Researcher: The target is the YhcG N-terminal domain-containing protein from Pseudomonadota: MNASSVPGSTTDDRFNEVLALIQSAKQQAMQAVNTQLIELYWQVGAYISRKLEKAEWGDSVVSQLAEHLAQTQPGLRGFTRSNLFRMRQFYETYHAEEKVAPLVRQLSWSHNLIIFH

The starting minibinder is: SQVERYLAEVRRVARGIAAFLSPRVRRKFYRALERVLVAIARNDKERALSIVNELMYEVSDDDDAMVPLIEFYVHVLLIFIRRAEAANQ

Predicted complex (target, then binder):
């Protein structure tokens, strides 16, 4: 028996291409999910920011929104009062960044234009 | 150096994000942070973003973690965008 090597352990390149495809697909799926979360949190944060800035919403309306979502959308997770205010903060922190705002607006144009009108 | 300034900025942002995380998630976050900083130093965007992605999936059961971690993901992405633009100048 060939005791000096183990077949397939050092030079088995037959699978490298398909493994690269699998890893690439996994990374693309993860990036697609993050793109949607960025867009979602940005749009919700921007909406809340506008309503509070224009005084159309009072101090407690964000908490009431969180309660309303919890009551009417029982499968919806992550829209607590704390998270809604963090979405606002996320928007306010980065909306002036020249590179972040255009990326988010481009996504909104292609995915959400019909929904928000 | 410019790289050292990027790393210091990421550490500063990470401290602000960590304040919003539970102790369990915060420990995982700081371990991931050190790996992210190495990837940034090596100019390895895909590795840096992959580390954050892995963390987000690992803690996806924590409703309070996702918004802060998405903010961190965006900031890491912003660092690489700025770095690429500086290299093209």
């Amino acid at each position: 028996m060939n005791a000096s090597s183990v077949p397939g352990s050092t030079t088995d390149d037959r699978f490298n291409e398909v493994l690269a495809l699998i890893q690439s697909a996994k990374q693309q799926a993860m990036q697609a999910v993050n793109t949607q979360l960025i867009e979602l949190y940005w749009q919700v944060g921007a909406y809340i920011s506008r309503k509070l800035e224009k005084a159309e919403w009072g101090d407690s309306v964000v908490s009431q929104l969180a309660e309303h979502l919890a009551q009417t959308q029982p499968g919806l997770r992550g829209f607590t009062r704390s998270n809604l205010f963090r979405m606002r903060q996320f928007y306010e922190t980065y909306h002036a960044e020249e590179k972040v705002a255009p990326l988010v607006r481009q996504l909104s144009w292609s995915h959400n234009l019909i929904i928000f009108h | 150096s410019q790289v050292e300034r990027y790393l210091a900025e990421v550490r500063r942002v990470a401290r602000g994000i960590a304040a919003f995380l539970s102790p369990r998630v915060r420990r995982k976050f700081y371990r991931a942070l050190e790996r992210v900083l190495v990837a940034i130093a090596r100019n390895d965007k895909e590795r840096a973003l992959s580390i954050v992605n892995e963390l987000m999936y690992e803690v996806s059961d924590d409703d309070d973690a996702m918004v802060p971690l998405i903010e961190f993901y965006v900031h890491v992405l912003l660092i690489f965008i700025r770095r690429a633009e500086a290299a093209n100048q």

Modeller: Every structure and binding effect here is computed, not measured.

Researcher: Can I order M56S without worrying about losing binding?

Modeller: Yes, binding is predicted to hold steady. Met56, on the binder's third helix, only grazes the target's Asn34, and serine does the same, so there seems to be little to lose. Binder Leu77 picks up a contact with target Leu103, without evident benefit. The starting design remains the running best.

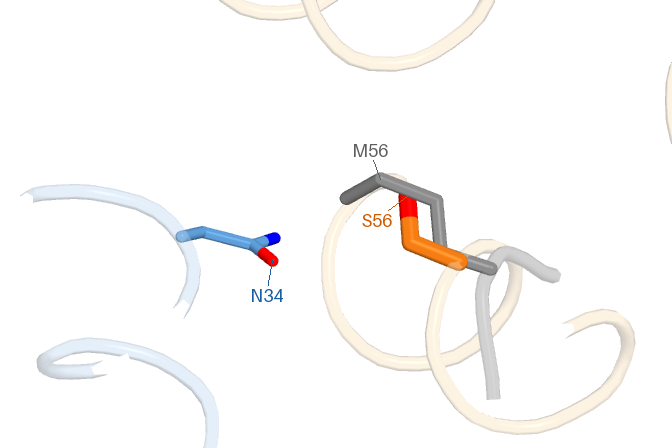
M56S beside target Asn34, with the old side chain gray, the new one orange and the target's residues blue. In every panel, a dashed line is a polar contact in that particular model; the text goes by what most predictions agree on, which may be fewer bonds.

Researcher: Is Y73F an upgrade?

Modeller: No, more of a sidegrade in the predictions. Tyr73, on the binder's fourth helix, rests against the target's Ile38, and phenylalanine keeps that contact. This suggests that the ring does the work and the hydroxyl is dispensable. The substitution is not carried forward.

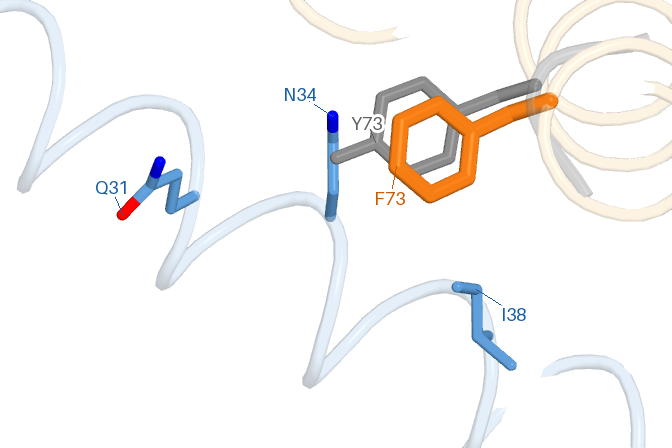
Y73F with target Gln31, Asn34 and Ile38.

Researcher: Would ordering Y73K give me a better binder than I have now?

Modeller: No, a worse binder is expected. This candidate cannot be placed reliably on the target, so its contacts are unknown. Since tyrosine and phenylalanine both serve, I infer that a flexible, charged lysine is a poor replacement for a ring against the target's hydrophobic Ile38.

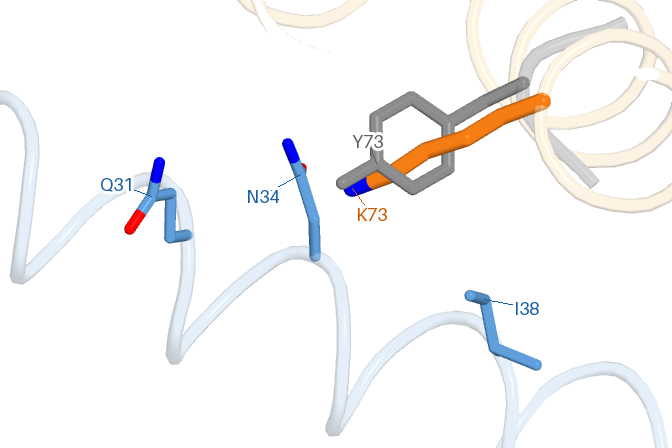
Y73K with target Gln31, Asn34 and Ile38.

Researcher: Evaluate E71A: better binder, worse binder, or equivalent?

Modeller: Better binder, by prediction. Glu71, on the binder's fourth helix, lies against the target's Phe90 and Tyr94. Alanine still meets Phe90 and makes a backbone hydrogen bond with Tyr94. Taking a carboxylate away from these aromatic rings plausibly saves the cost of stripping water from a charge.

Elsewhere, binder Asp64 gains a hydrogen bond to target Asn83, and binder Ile70 and Leu77 reach target Phe90 and Leu103, respectively, while binder Pro68 leaves target Arg86. This candidate becomes the running best.

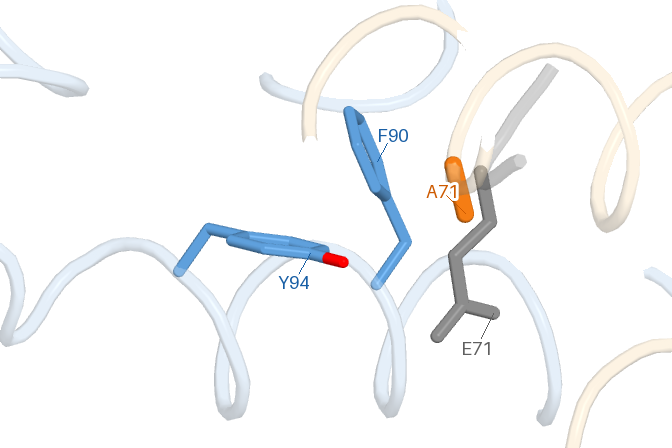
E71A with target Phe90 and Tyr94.

Researcher: How is the thermodynamic favourability of binding affected by I70S?

Modeller: It is predicted to go up. Ile70, on the binder's fourth helix, touches the target's Asn34, Leu37, Ile38, Tyr41 and Phe90, whereas serine keeps only Ile38 and Phe90. The backbone bond from binder Ala71 to target Tyr94 also goes, as does the contact of binder Val74 with target Ile38.

In exchange, binder Asn53 gains packing against target Gln31 and a backbone hydrogen bond with target Asn34, and binder Met56 reaches Ile38. A smaller side chain may let the binder's third helix settle closer. I70S joins E71A in the running best.

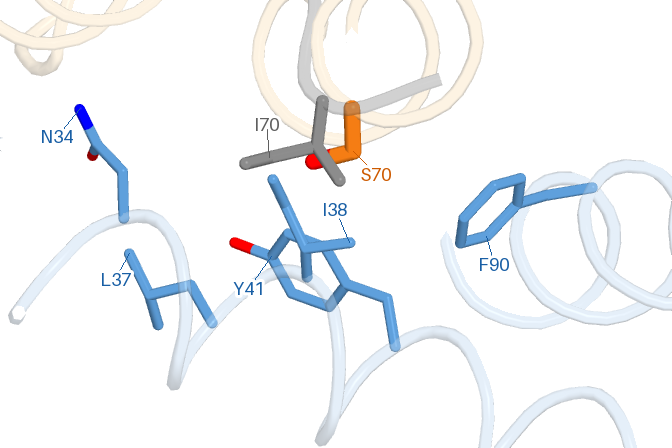
I70S with target Asn34, Leu37, Ile38, Tyr41 and Phe90.

Researcher: Can I order Y57V without worrying about losing binding?

Modeller: Yes, modelled binding holds steady. Tyr57, on the binder's third helix, leans on the target's Met30, and so does valine. A modest nonpolar surface appears to be enough for that methionine. The running best keeps its tyrosine.

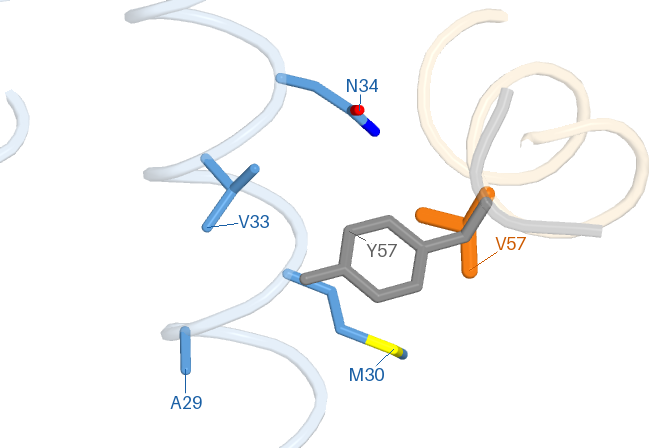
Y57V with target Ala29, Met30, Val33 and Asn34.

Researcher: Is S50Y an upgrade?

Modeller: No, a predicted sidegrade. Ser50, on the binder's third helix, hardly reaches the target's Gln27, while tyrosine lies against both Gln27 and Met30. The added contact brings no clear advantage, perhaps because it is peripheral, and serine stays.

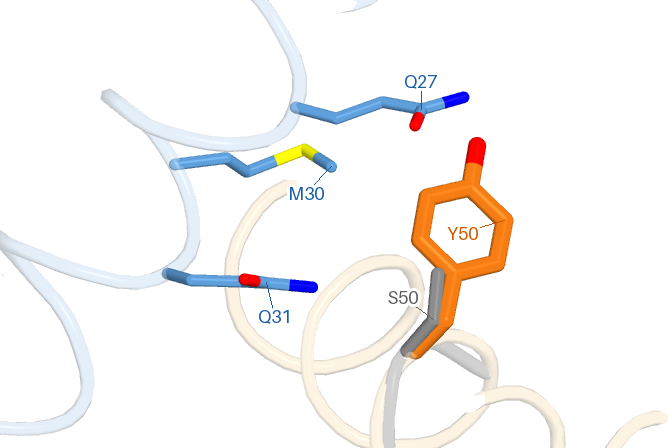
S50Y with target Gln27, Met30 and Gln31.

Researcher: Would ordering A71Y give me a better binder than I have now?

Modeller: No, a far worse binder is predicted. The binder's Ala71 touches the target's Phe90, and tyrosine extends that to Thr93 and Tyr94. Binder Asp63 also gains a backbone hydrogen bond with target Asn83. Those additions do not explain the loss, but alanine outperforms both glutamate and tyrosine, which suggests that limited room matters here, beyond any effect of charge.

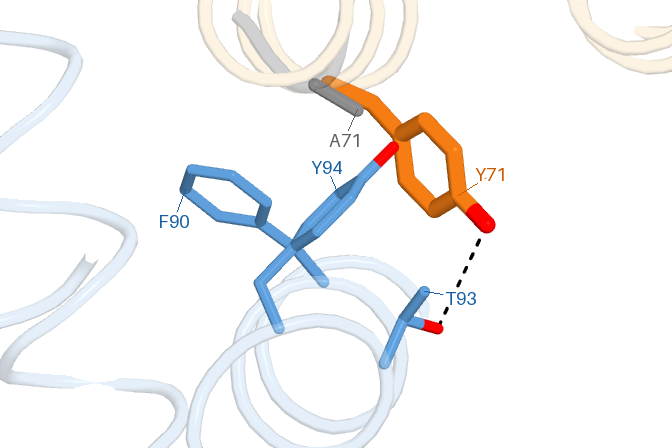
A71Y with target Phe90, Thr93 and Tyr94.

Researcher: Evaluate S60Q: better binder, worse binder, or equivalent?

Modeller: Worse binder, and by a large predicted margin. Ser60, in the loop between the binder's third and fourth helices, makes a backbone hydrogen bond with the target's Arg77. Glutamine loses the bond and only brushes that arginine. The small serine may support a loop shape that the longer side chain disturbs.

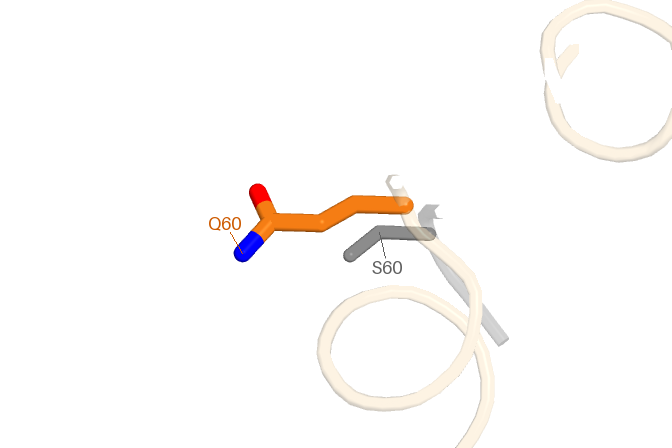
S60Q, with no target residue near enough to be drawn.

Researcher: How is the thermodynamic favourability of binding affected by I81A?

Modeller: It goes up in the predictions. Ile81, on the binder's fourth helix, presses against the target's Lys99 and Leu103, which alanine scarcely reaches. Binder Leu77 gains a contact with target Leu107, while binder Ser70 and Leu78 lose target Phe90 and Tyr94, respectively.

Removing bulk may let the helix sit more comfortably against the target's leucines, and alanine also favours helical structure. The running best now carries E71A, I70S and I81A.

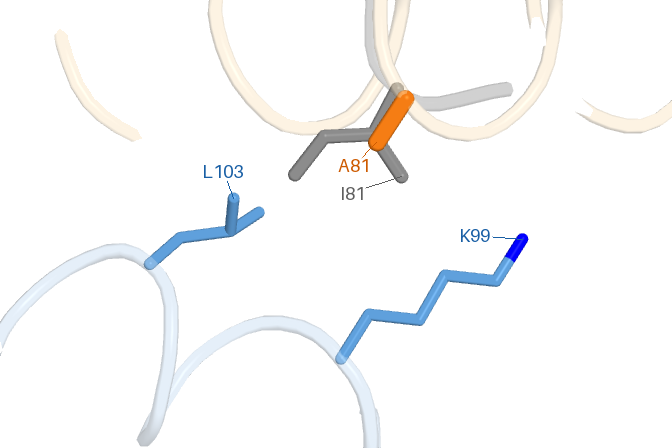
I81A with target Lys99 and Leu103.

Researcher: Can I order F20Q without worrying about losing binding?

Modeller: Yes, binding is expected to hold steady. Phe20, on the binder's first helix, lies against the target's Arg86. Glutamine largely gives up that contact, but binder Pro68 meets the same arginine, which may compensate. The running best is unchanged.

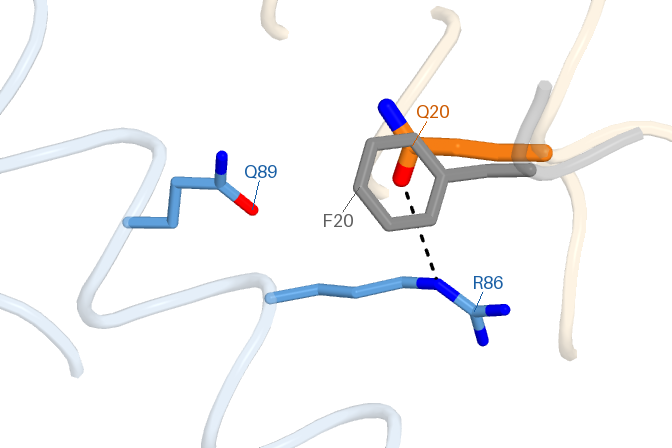
F20Q with target Arg86 and Gln89.

Researcher: Is V38E an upgrade?

Modeller: No, it is computed to be a sidegrade. Position 38 is on the binder's second helix, where neither valine nor glutamate makes lasting contact with the target. That probably explains why the new charge matters so little. Valine stays.

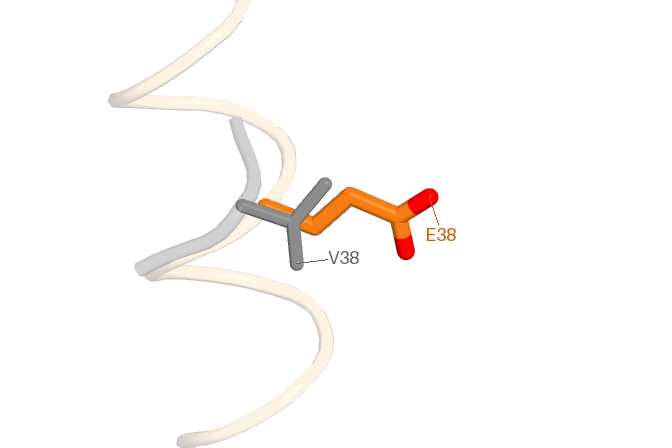
V38E, with no target residue near enough to be drawn.

Researcher: Would ordering R82P give me a better binder than I have now?

Modeller: No, the prediction is a worse binder. Arg82, on the binder's fourth helix, forms a salt bridge with the target's Glu97, whereas proline just skims target Lys99. Binder Ala81 gains contact with that lysine, but binder Glu85 loses its salt bridge to it, and binder Leu77 leaves target Leu107. Proline lacks the amide hydrogen a helix relies on, so distortion may spread the damage.

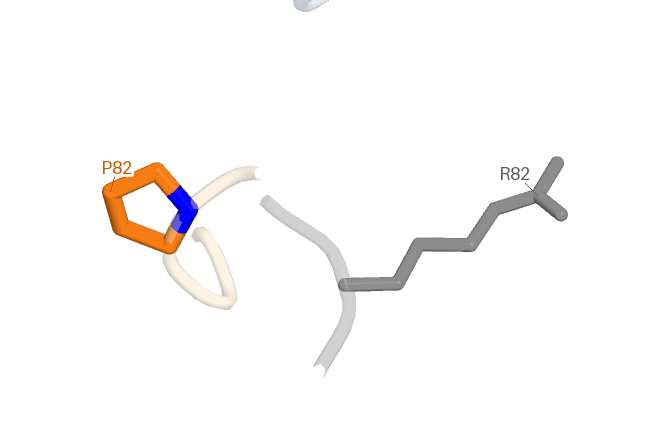
R82P, with the old binder laid onto the new pose and no target residue near enough to be drawn.

Researcher: Evaluate L77M: better binder, worse binder, or equivalent?

Modeller: Equivalent, as modelled. At this spot on the binder's fourth helix, leucine and methionine both nestle against the target's Leu103 and Leu107, so either hydrophobic chain seems to suit the patch. Binder Leu78 regains target Tyr94, while binder Val74 loses target Val104. The running best keeps leucine.

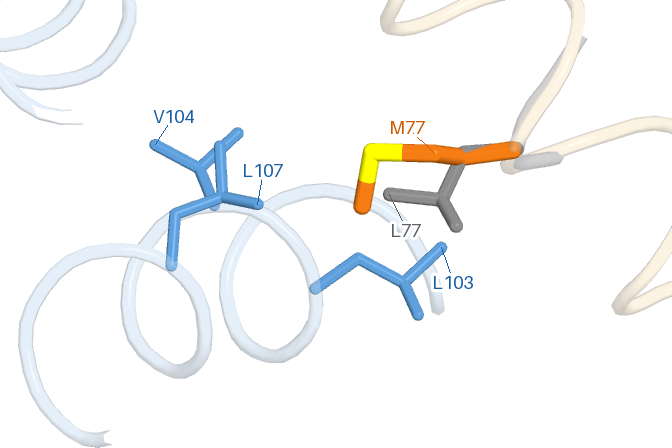
L77M with target Leu103, Val104 and Leu107.

Researcher: How is the thermodynamic favourability of binding affected by L78F?

Modeller: It is predicted to be essentially unaffected. Leu78, on the binder's fourth helix, contacts the target's Glu97, Lys99 and Val100. Phenylalanine keeps Glu97 and Val100, and the salt bridge from binder Arg82 to Glu97 disappears. That hints that losing this bridge is not the whole reason for the R82P result. Leucine is retained.

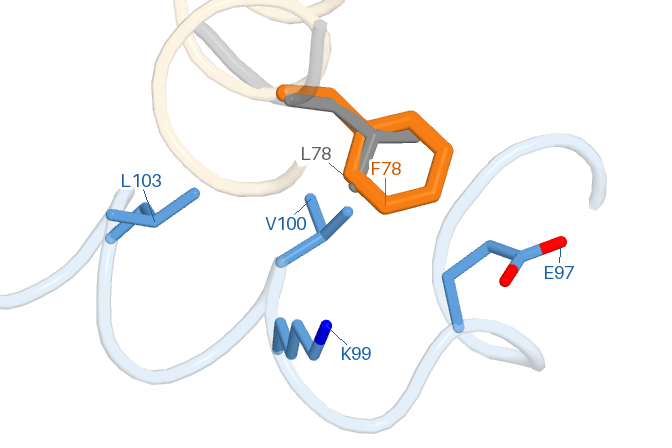
L78F with target Glu97, Lys99, Val100 and Leu103.

Researcher: Can I order N53D without worrying about losing binding?

Modeller: No, predicted binding drops sharply. Asn53, on the binder's third helix, sits against the target's Gln31 and makes both side-chain and backbone hydrogen bonds with target Asn34. The aspartate candidate has no dependable bound arrangement, so any explanation is tentative. Aspartate has nearly the same shape, but it removes the amide's hydrogen-bond donor and brings a charge next to neutral partners.

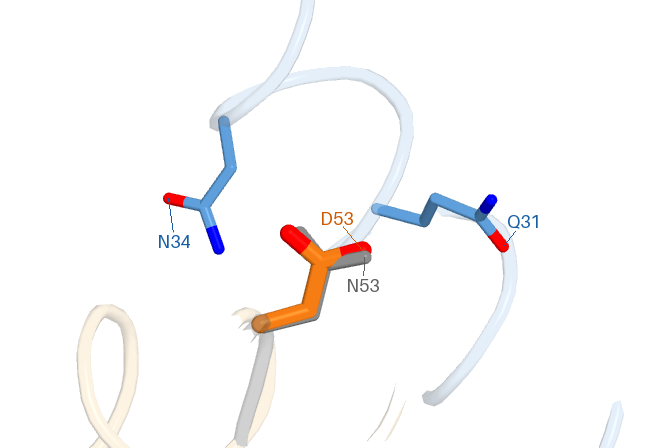
N53D laid onto the earlier design's pose, with target Gln31 and Asn34.

Researcher: Is D64N an upgrade?

Modeller: No, a predicted downgrade. Asp64, early in the binder's fourth helix, hydrogen-bonds to the target's Asn83, and asparagine bonds to target Arg86 instead. The original bond may be the more useful one, or the negative charge may be valuable near the target's arginines. This substitution changes both at once.

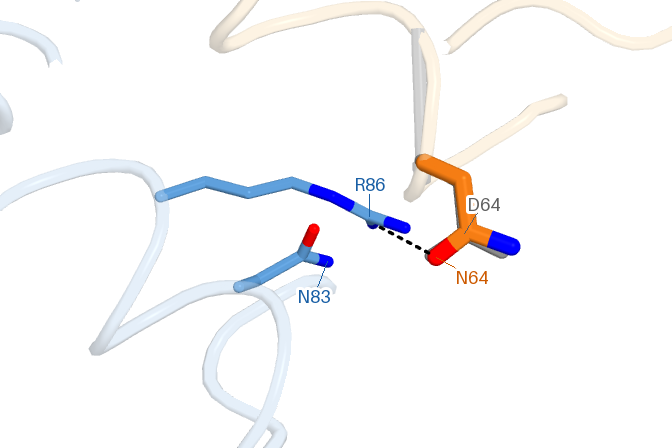
D64N with target Asn83 and Arg86.

Researcher: Would ordering S70T give me a better binder than I have now?

Modeller: No, it is expected to be a worse binder. The binder's Ser70 touches the target's Ile38, and threonine adds Tyr41 and Phe90. Binder Val74 trades target Val104 for Ile38. Meanwhile, binder Asn53 loses its backbone bond with target Asn34, and binder Met56 comes away from Ile38.

Both of those contacts arrive with I70S, which supports the idea that a branched side chain here, whether isoleucine or threonine, holds the third helix away.

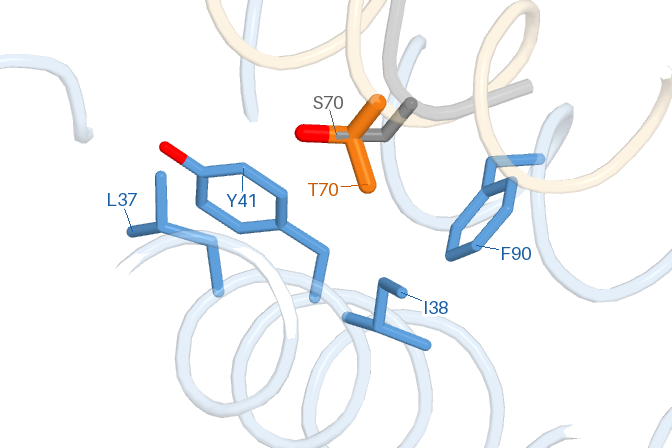
S70T with target Leu37, Ile38, Tyr41 and Phe90.

Researcher: Which candidate is best overall?

Modeller: The one carrying I70S, E71A and I81A. It is predicted to bind far better than the starting design, and its interface is modelled with confidence. Its sequence is: SQVERYLAEVRRVARGIAAFLSPRVRRKFYRALERVLVAIARNDKERALSIVNELMYEVSDDDDAMVPLSAFYVHVLLIFARRAEAANQ

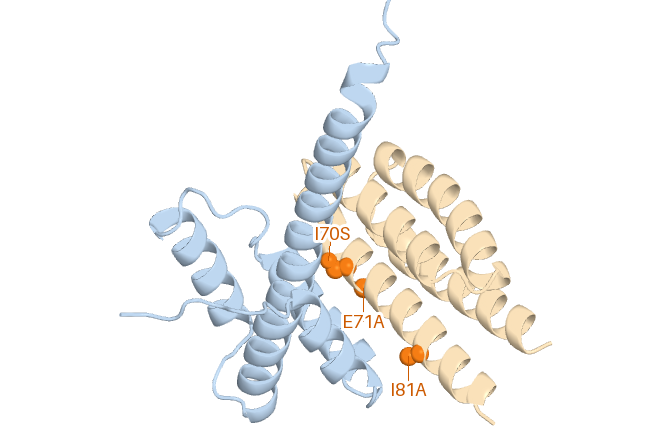
The whole final complex, with the target pale blue, the binder pale orange and the side chains changed by I70S, E71A and I81A as orange spheres.

Researcher: What does this target want from a binder?

Modeller: The predictions favour a helix that lays nonpolar side chains along the target's hydrophobic surface. Binder Met66 and Val67 meet target Tyr41, binder Tyr73 covers target Ile38 and Leu107, and binder Val74 sits against target Phe90, Tyr94 and Val104. Further along, binder Leu77 meets target Leu103 and Leu107, and binder Leu78 meets target Val100. On the binder, phenylalanine serves about as well at 73 or 78, as does methionine at 77. Among these larger residues, small ones are favoured: serine at 70 and alanine at 71 and 81.

Around that surface, the predictions favour specific polar partners: a neutral amide at binder position 53 for target Asn34, serine at 60 in the loop near target Arg77, and aspartate at 64 for target Asn83. Binder His75 hydrogen-bonds to target Tyr94, and binder Asp63, Arg82 and Glu85 pair with target Arg77, Glu97 and Lys99, respectively, though the individual worth of those links is unsettled. Binder positions 20, 38, 50 and 57 tolerate the substitutions considered.

The predictions argue against lysine at binder position 73, branching at 70, bulk at 71, glutamine at 60, aspartate at 53, asparagine at 64 and proline at 82. At 70, 71 and 81, the side chains that touch less of the target give better predicted binding, probably because they leave their neighbours room to fit.